# Mutations in a nanobody modelled against a Velvet domain-containing protein

## The starting design

The starting design was a 115-residue nanobody (VHH), modelled with all three CDR loops against a Velvet domain-containing protein from Sordariaceae. All structures and binding outcomes were computational estimates, and none was measured.

Target sequence: MSTSTSGGASFVVQPPEFILTEQNINILAVVRYGPLPPTLLPEDLHALLCLGNPDAKPLADRTVYPVQTGQGLAVTGVALPGEEDRHGAPYAFFLFHNAKFPKEGNYKVGISINEDKIDLTNLAQLWSREFTVGEVAGDMRRSPGEQRIIDKLKDAGVFGAN

Starting binder: EVQLVESGGGLVQAGESLRLSCAASGSTFGILATGWYRQPPGKQREGVAAIFVLGKTKYAESVKGRFAISKANAKNTVYLQMNSLRPEDTAVYYCKVYGFFDAYWGQGTQVTVSS

Here is the predicted structure of the unmutated complex.
């Protein structure tokens, strides 16, 4: 099924399977982590995105990646109303948006979820499904479950003006 | 990979200030956080301060209000301004950089605060 689950983390919205070169992707991915213990707030977490090859290995260490975002590749976690576990414990959601890929290729994105404390704690690492950047446009339609999460992210104001 | 060079340590009297620098070179893409740690004589290494990729900072309780961490992204350098130094701040200070999958340590710089 999904290769996206690791250490309590999963993709709620996967990258589109096909992306046109230079296409602006409003929603690249959404990742969920949790449930959170009472001592941990979503805003104390951040997630970083990296680009990798289909074997789930980071691309060669270079100063320029073929993916662009307005703030770099890190986002803060947010809780969404009604998205608790069966015991009322919240999850942290991480939205990666406003991305584009200038270079053709076959890729995955890797996500690292971390707790912001002095001895930074990596909580989870996971990899997306494979996707292709090229000349074929993908189907951007969302499942009802994905659309519910996207709508809640919009209501929470996490889609920035940028 | 990432190479780290700490500098700015030395011998000072109590009440004085020092500024430590941690310059990163090599492959600096994907740095999540930079932290300062210290190892006092005969003690375990302990966290002092951290600055995260989104700019948030955190401090150990023992240094709050006296130390300030900052970064100069154009120089790939993180600083630790240490004011009102005390003899108990004497330690080897290390920077640690968290990359996407790996962490890297500097070699350490000695800070000695005499009374």
């Amino acid at each position: 099924m999904s290769t996206s689950t690791s250490g309590g983390a999963s993709f709620v919205v996967q990258p589109p399977e096909f992306i046109l070169t230079e296409q602006n992707i409003n929603i690249l991915a959404v990742v969920r982590y949790g449930p959170l213990p009472p001592t941990l707030l979503p805003e104390d977490l951040h997630a970083l995105l990296c680009l990798g090859n289909p074997d789930a290995k980071p691309l060669a260490d270079r100063t320029v990646y073929p993916v662009q975002t307005g703030q770099g590749l890190a986002v803060t976690g947010v809780a969404l109303p009604g998205e608790e576990d069966r015991h009322g414990a919240p999850y942290a959601f991480f939205l990666f948006h406003n991305a584009k890929f200038p270079k053709e290729g076959n890729y995955k994105v890797g996500i690292s979820i971390n707790e912001d404390k002095i001895d930074l704690t990596n909580l989870a690492q996971l990899w997306s499904r494979e996707f292709t950047v090229g000349e074929v446009a993908g189907d951007m339609r969302r499942s009802p479950g994905e659309q519910r999460i996207i709508d809640k992210l919009k209501d929470a104001g996490v889609f920035g003006a940028n | 990979e990432v190479q780290l060079v700490e500098s700015g340590g030395g011998l000072v009297q109590a009440g004085e200030s020092l500024r430590l620098s941690c310059a990163a070179s090599g492959s600096t893409f994907g740095i999540l956080a930079t932290g300062w740690y210290r190892q006092p004589p005969g003690k375990q290494r302990e966290g002092v301060a951290a600055i995260f990729v989104l700019g948030k900072t955190k401090y150990a309780e023992s240094v709050k209000g006296r130390f300030a961490i900052s970064k100069a992204n154009a120089k790939n350098t993180v600083y630790l301004q240490m004011n009102s130094l005390r003899p108990e701040d004497t330690a080897v200070y290390y920077c640690k950089v968290y990359g996407f999958f790996d962490a890297y340590w500097g070699q350490g710089t000695q800070v000695t605060v005499s009374s």

Residues are numbered sequentially along each chain, not by an antibody scheme. In CDR3, F100 and F101 lay across target strands around C50 and Q125. The binder's Y37, K96 and Y98 made polar contacts with D119 in a target loop, and CDR2 reached from that loop to the target's A74–T76 strand. In CDR1, F29 met the target's Y65 and L73, while L32 met its L48 and L120.

Each trial mutated the incumbent, the best design up to that point.

## Trial 1: S to K at position 27, F to A at position 52, Y to H at position 59

This mutant was classified as strongly affinity-reducing in the prediction. In CDR2, F52 had rested against the target's D116, K117 and L120, whereas alanine reached only D116. Positions 27 and 59 were peripheral before and after. The lost packing may have mattered, although the three mutations were not separated.

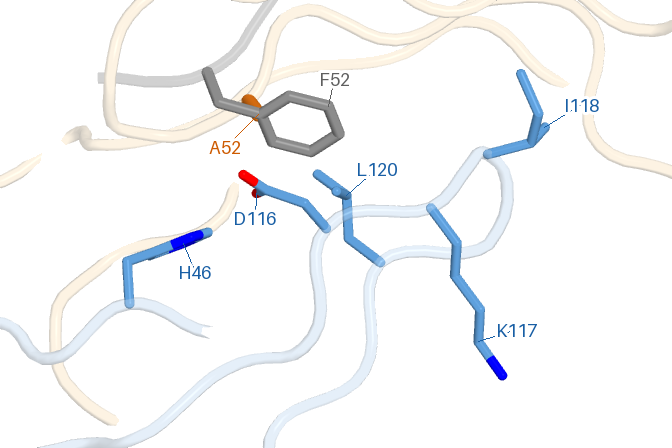
F to A at position 52 near target D116, K117 and L120, with the old side chain gray, the new one orange and target residues blue. Throughout, dashed lines are the polar contacts of just the one model drawn; the text goes by what most predictions agree on, which may be fewer bonds.

## Trial 2: F to L at position 52, L to A at position 54

Predicted binding was worse than the incumbent's. Leucine at 52 likewise retained only the target's D116, and alanine at 54 gave up the hold on target A74, V75 and T76. Two neighbouring CDR2 patches thinned together, plausibly leaving the loop less well supported.

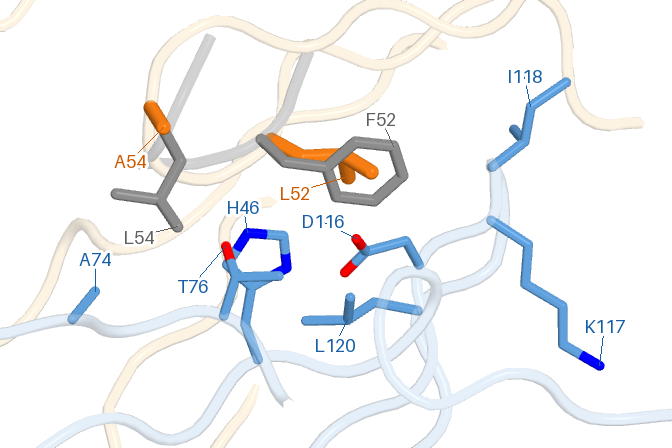
F to L at position 52 and L to A at position 54, with target A74, T76, D116 and L120.

## Trial 3: L to I at position 54, Y to F at position 59

With these mutations, the complex was predicted to be about as stable as before. Isoleucine stayed on target A74 and exchanged V75 and T76 for H46, suggesting that either branched hydrophobic side chain could serve. Position 59 still only grazed target I118.

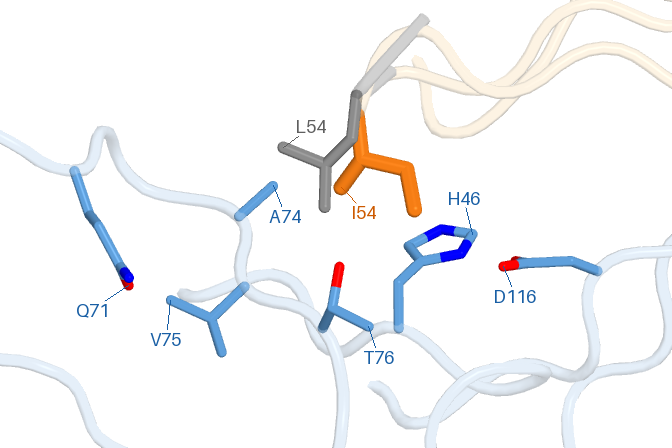
L to I at position 54, with target H46, A74, V75 and T76.

## Trial 4: V to F at position 53, Y to E at position 98

The pair amounted to a predicted loss for binding. In CDR3, Y98 had hydrogen-bonded to the target's D119 and L120 backbone; glutamate kept only packing against L120. A negative charge near D119 was probably unfavourable. Phenylalanine at 53 may also have contributed, retaining target A74 but losing H46.

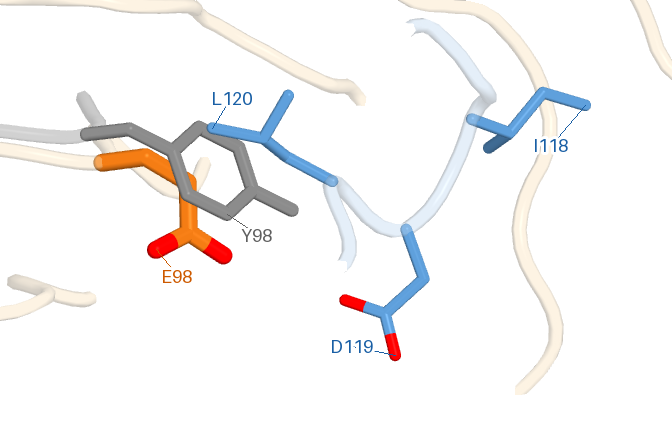
Y to E at position 98, with target I118, D119 and L120.

## Trial 5: Y to N at position 98, F to K at position 101

Engagement with the target was expected to be preserved. Uncharged N98 kept the hydrogen bond to the target's L120 backbone and added one to N114. K101 lost the ring's contacts with target C50, P58 and W127 but bonded through its backbone to Q125. The new bonds may have offset these losses and that of the binder's K96 salt bridge.

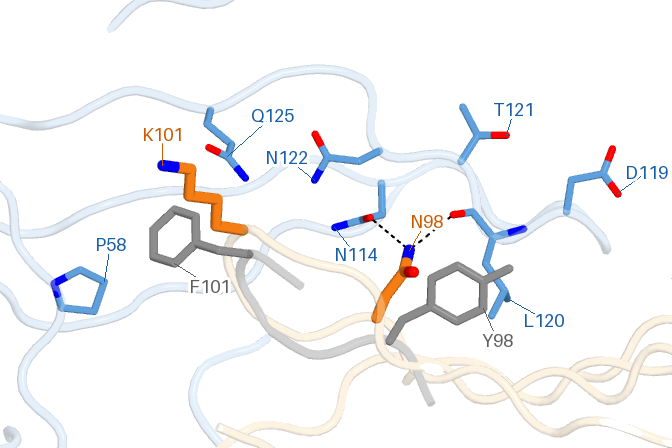
Y to N at position 98 and F to K at position 101, with target P58, N114, L120 and Q125.

## Trial 6: V to A at position 53, Y to W at position 98

The prediction classed this mutant as affinity-enhancing, and it became the incumbent. Tryptophan gave up tyrosine's hydrogen bonds but spread across the target's I118, D119 and L120. Alanine at 53 drew back from target H46 and A74. Broader coverage by the larger ring was a plausible benefit, but neither mutation was tested alone.

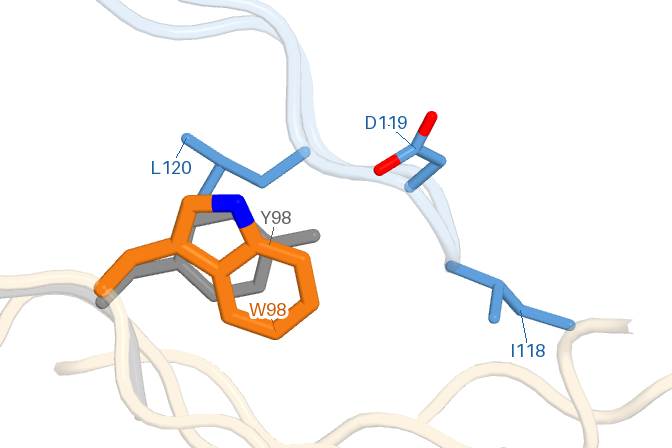
Y to W at position 98, with target I118, D119 and L120.

## Trial 7: G to L at position 30, A to N at position 50, F to Y at position 101

Modelled binding was better than the incumbent's, and all three mutations were carried forward. In CDR1, leucine reached target C50 and Y65, where glycine had offered no side chain. In CDR2, N50 kept alanine's contact with target I118 and hydrogen-bonded to the K117 and I118 backbone. Y101 stayed on target P58 and Q125 and bonded to the A56 backbone. Any of these additions could have helped.

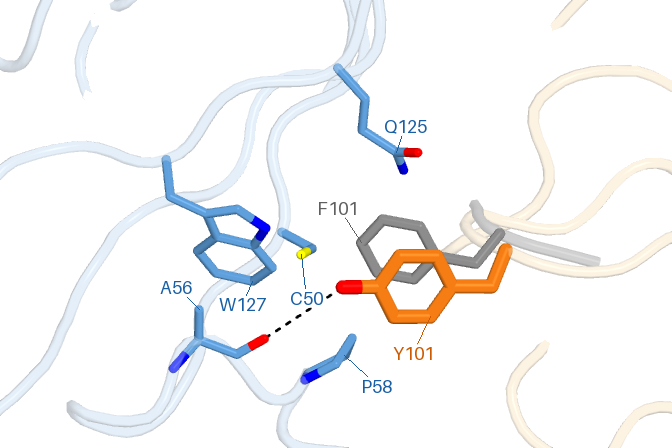
F to Y at position 101, with target A56, P58, Q125 and W127.

## Trial 8: L to W at position 32, K to G at position 58

These mutations gave a complex predicted to be much less stable. Tryptophan kept leucine's contacts with target L48 and N114 and added L120, but the backbone hydrogen bond to H46 disappeared. Glycine at 58 abandoned target D116, and the binder's K96 lost its salt bridge to D119. The bulky ring, the flexible glycine or both may have unsettled the fit.

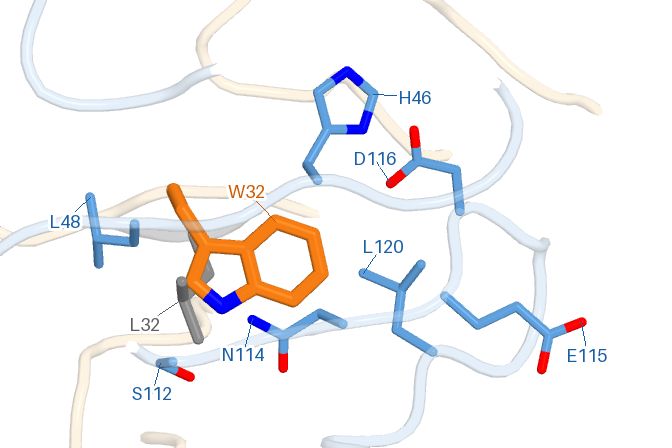
L to W at position 32, with target H46, L48, N114 and L120.

## Trial 9: L to Y at position 30, F to N at position 52

This pair represented a predicted gain for binding and formed the new incumbent. Y30 kept target C50, left Y65, extended to L48, P58 and L73, and hydrogen-bonded to the backbone of L51 and L59. N52 surrendered packing on target K117 and L120 but bonded to D116. Tyrosine appeared to suit a hydrophobic patch edged by accessible backbone, although its share of the gain was not isolated.

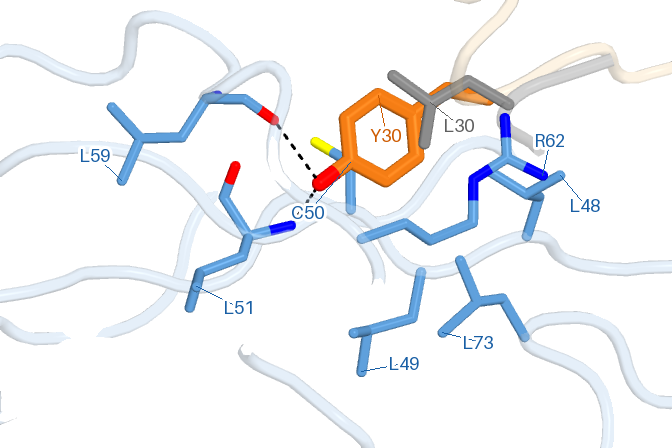
L to Y at position 30, with target L48, C50, L51, L59 and L73.

## Trial 10: A to P at position 33, F to G at position 100

Engagement was expected to be severely impaired. F100 had covered the target's C50, G110–S112, Q125 and W127; glycine retained only the backbone bond to Q125. Proline at 33 moved into contact with target L120, but the binder shifted and its Y30 lost several contacts. Removal of a central anchor seemed the likeliest cause, though proline could also have distorted CDR1.

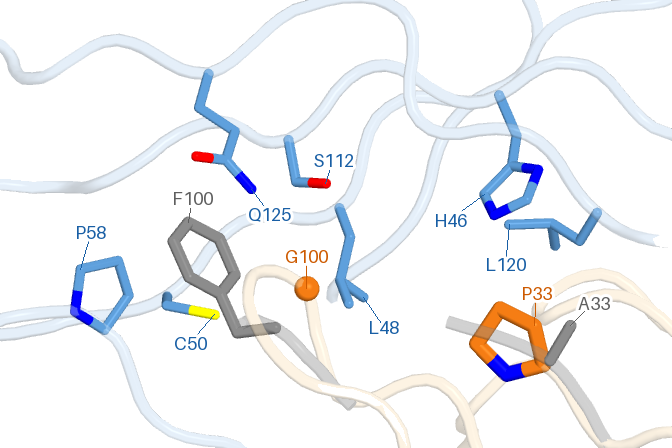
F to G at position 100 and A to P at position 33, with target C50, S112, L120 and Q125.

## Trial 11: I to N at position 31, L to Y at position 32, Y to V at position 101

The mutant fell in the strongly affinity-reducing class of predictions. Valine at 101 hardly reached target P58 and Q125 and lost tyrosine's bonds to A56 and W127. Y32 lost the backbone bond to target H46 and loosened from L48, while position 31 remained marginal. The binder's Y30 also lost contacts, suggesting a disturbance across both CDR1 and CDR3.

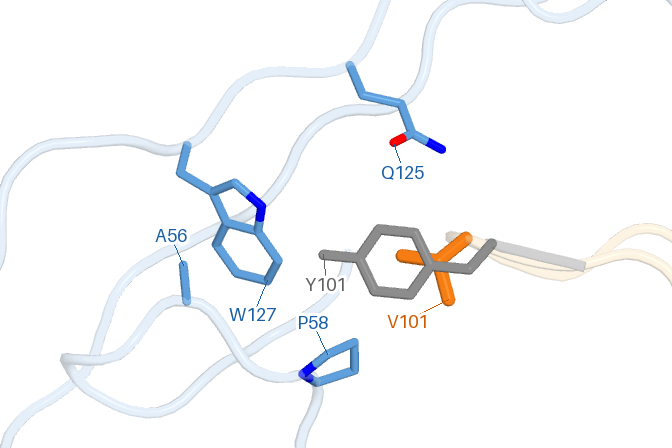
Y to V at position 101, with target A56, P58, Q125 and W127.

## Trial 12: N to Y at position 52, A to K at position 53

Computed binding was far worse than the incumbent's. Y52 exchanged the hydrogen bond to target D116 for one to the K117 backbone and reached L120, while K53 settled against target A74. Elsewhere, the binder's L32 lost its bond to H46. Crowding in CDR2 was possible, but the contacts did not explain the size of the drop.

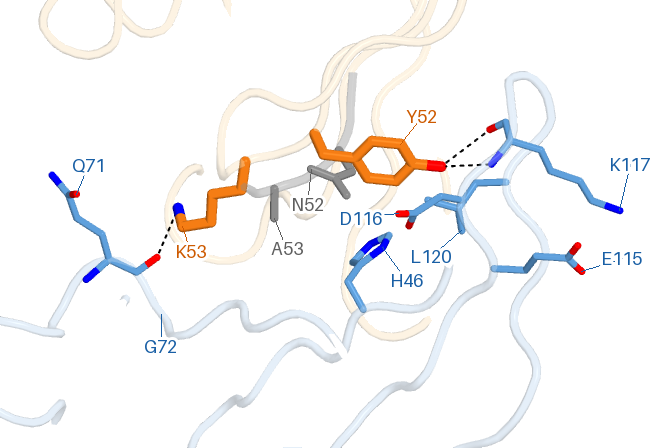
N to Y at position 52 and A to K at position 53, with target H46, D116, K117 and L120.

## Trial 13: F to R at position 29, I to M at position 31, F to Y at position 100

The resulting complex was predicted to be about as stable as the incumbent's. F29 had lain against target A60–R62; arginine instead bonded to the A60 and D61 backbone and met Y65. M31 remained marginal. Y100 stayed on target C50, S112 and Q125, apparently preserving the aromatic anchor.

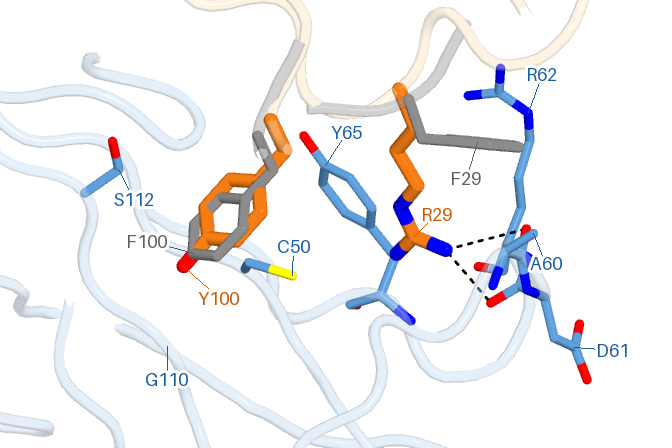
F to Y at position 100 and F to R at position 29, with target C50, A60, D61 and S112.

## Trial 14: F to M at position 29, N to T at position 52

These mutations made no clear difference to predicted binding. Methionine left target A60–R62 for Y65. Threonine stayed against target H46 and D116 without asparagine's hydrogen bond, suggesting that this bond was dispensable, perhaps because the binder's L32, A33 and K56 gained packing.

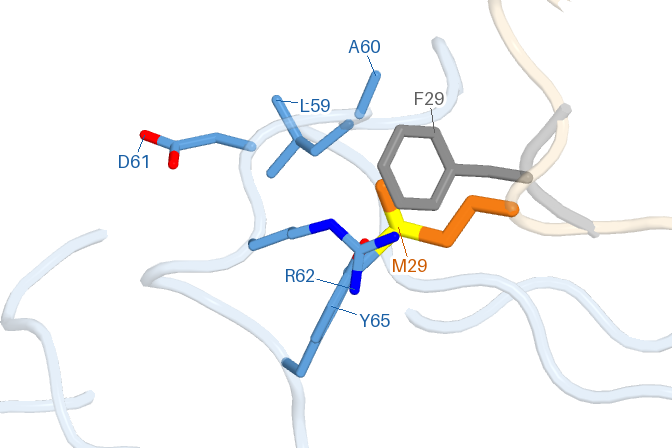
F to M at position 29, with target A60, D61, R62 and Y65.

## Trial 15: Y to F at position 30, N to A at position 50

Engagement with the target was expected to be impaired. F30 remained on target C50 and P58 but, lacking a hydroxyl, could not bond to the L51 and L59 backbone. Alanine at 50 kept only packing on target I118. Both positions thus lost hydrogen bonds to the target backbone, and either loss could have contributed.

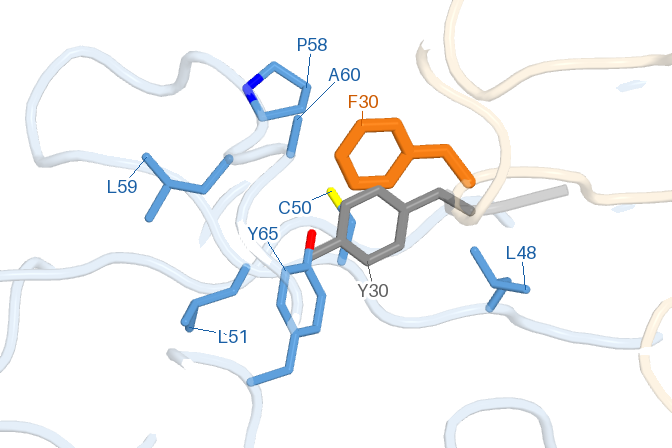
Y to F at position 30, with target C50, L51, P58 and L59.

## Trial 16: L to I at position 32, F to Y at position 100

This mutant was classified as affinity-neutral in the prediction. Unlike the aromatic replacements at 32, isoleucine preserved the backbone bond to target H46; it also kept L48 and added N114 and L120. Y100 covered much the same surface as phenylalanine and bonded to the target's I111 backbone, with no evident net benefit.

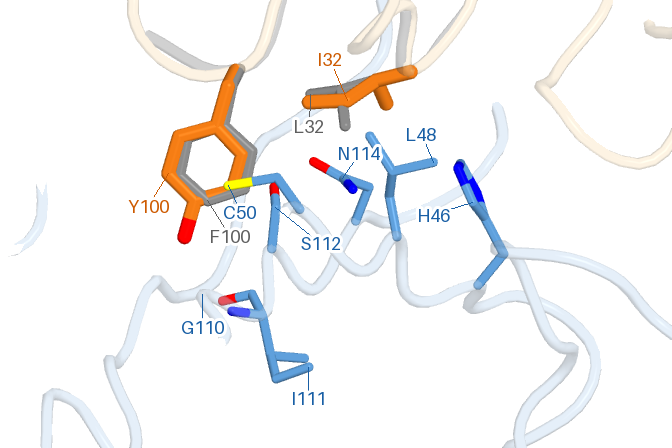
F to Y at position 100 and L to I at position 32, with target H46, L48, C50 and I111.

## Trial 17: Y to F at position 30, K to L at position 58

Predicted binding was equivalent to the incumbent's. F30 again lost the hydroxyl's bonds while staying on target C50 and P58. Leucine at 58 packed against target D116 and K117 as lysine had, and the binder's K56 regained a salt bridge to D116. This pointed to the loss of N50 as the likelier problem in trial 15, although compensation here remained possible.

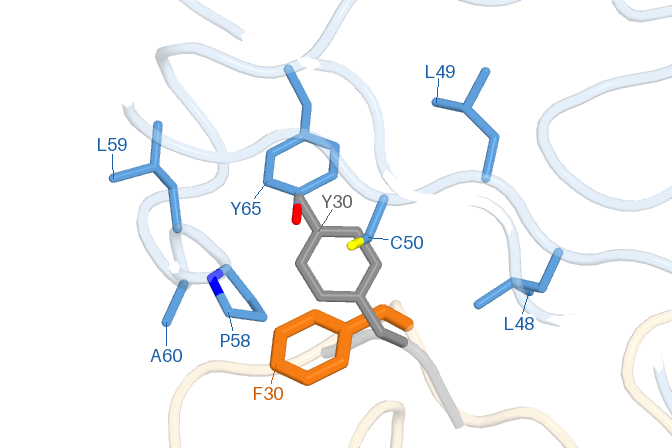
Y to F at position 30, with target C50, P58, L59 and A60.

## The final design and what the target favors

The best design came from trial 9 and was predicted to bind far better than the start, with a confidently modelled interface. It carried G to Y at position 30, A to N at position 50, F to N at position 52, V to A at position 53, Y to W at position 98 and F to Y at position 101.

Final binder: EVQLVESGGGLVQAGESLRLSCAASGSTFYILATGWYRQPPGKQREGVANINALGKTKYAESVKGRFAISKANAKNTVYLQMNSLRPEDTAVYYCKVWGFYDAYWGQGTQVTVSS

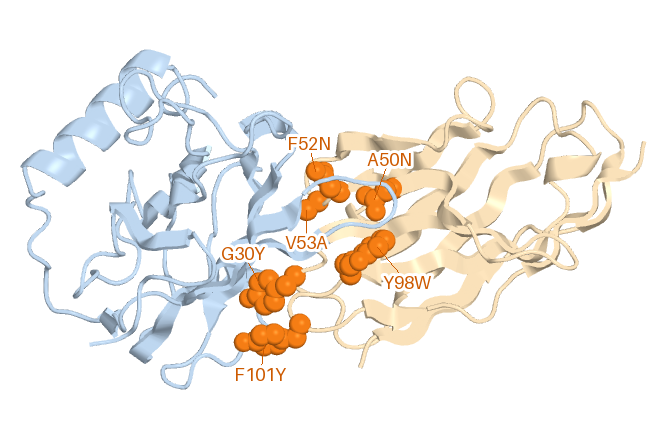
The whole final complex, with the target pale blue, the binder pale orange and side chains differing from the start as orange spheres.

Because mutations came in groups, preferences at single positions remain inferences. The predictions favored aromatic rings at binder positions 30 and 100, covering the target surface around C50; phenylalanine or tyrosine could serve at either. Tyrosine at 101 added hydrogen bonds beside this patch, although lysine was tolerated in an earlier background.

Along the target's D116–L120 loop, the predictions favored asparagine at binder position 50 to bond with the backbone and tryptophan at 98 for broad packing, with Y37 and K96 retained against D119. Small polar side chains suited position 52 in the later designs, and alanine suited 53. Leucine or isoleucine fitted at 32 and 54, lysine or leucine fitted at 58, and position 29 was permissive.

The features to avoid, judging by the designs predicted to bind worse, were glycine at 58 or 100, proline at 33, aromatic bulk at 32, large side chains at 53, valine at 101, trimming 50 or 54 to alanine, and a negative charge at 98 beside the target's D119.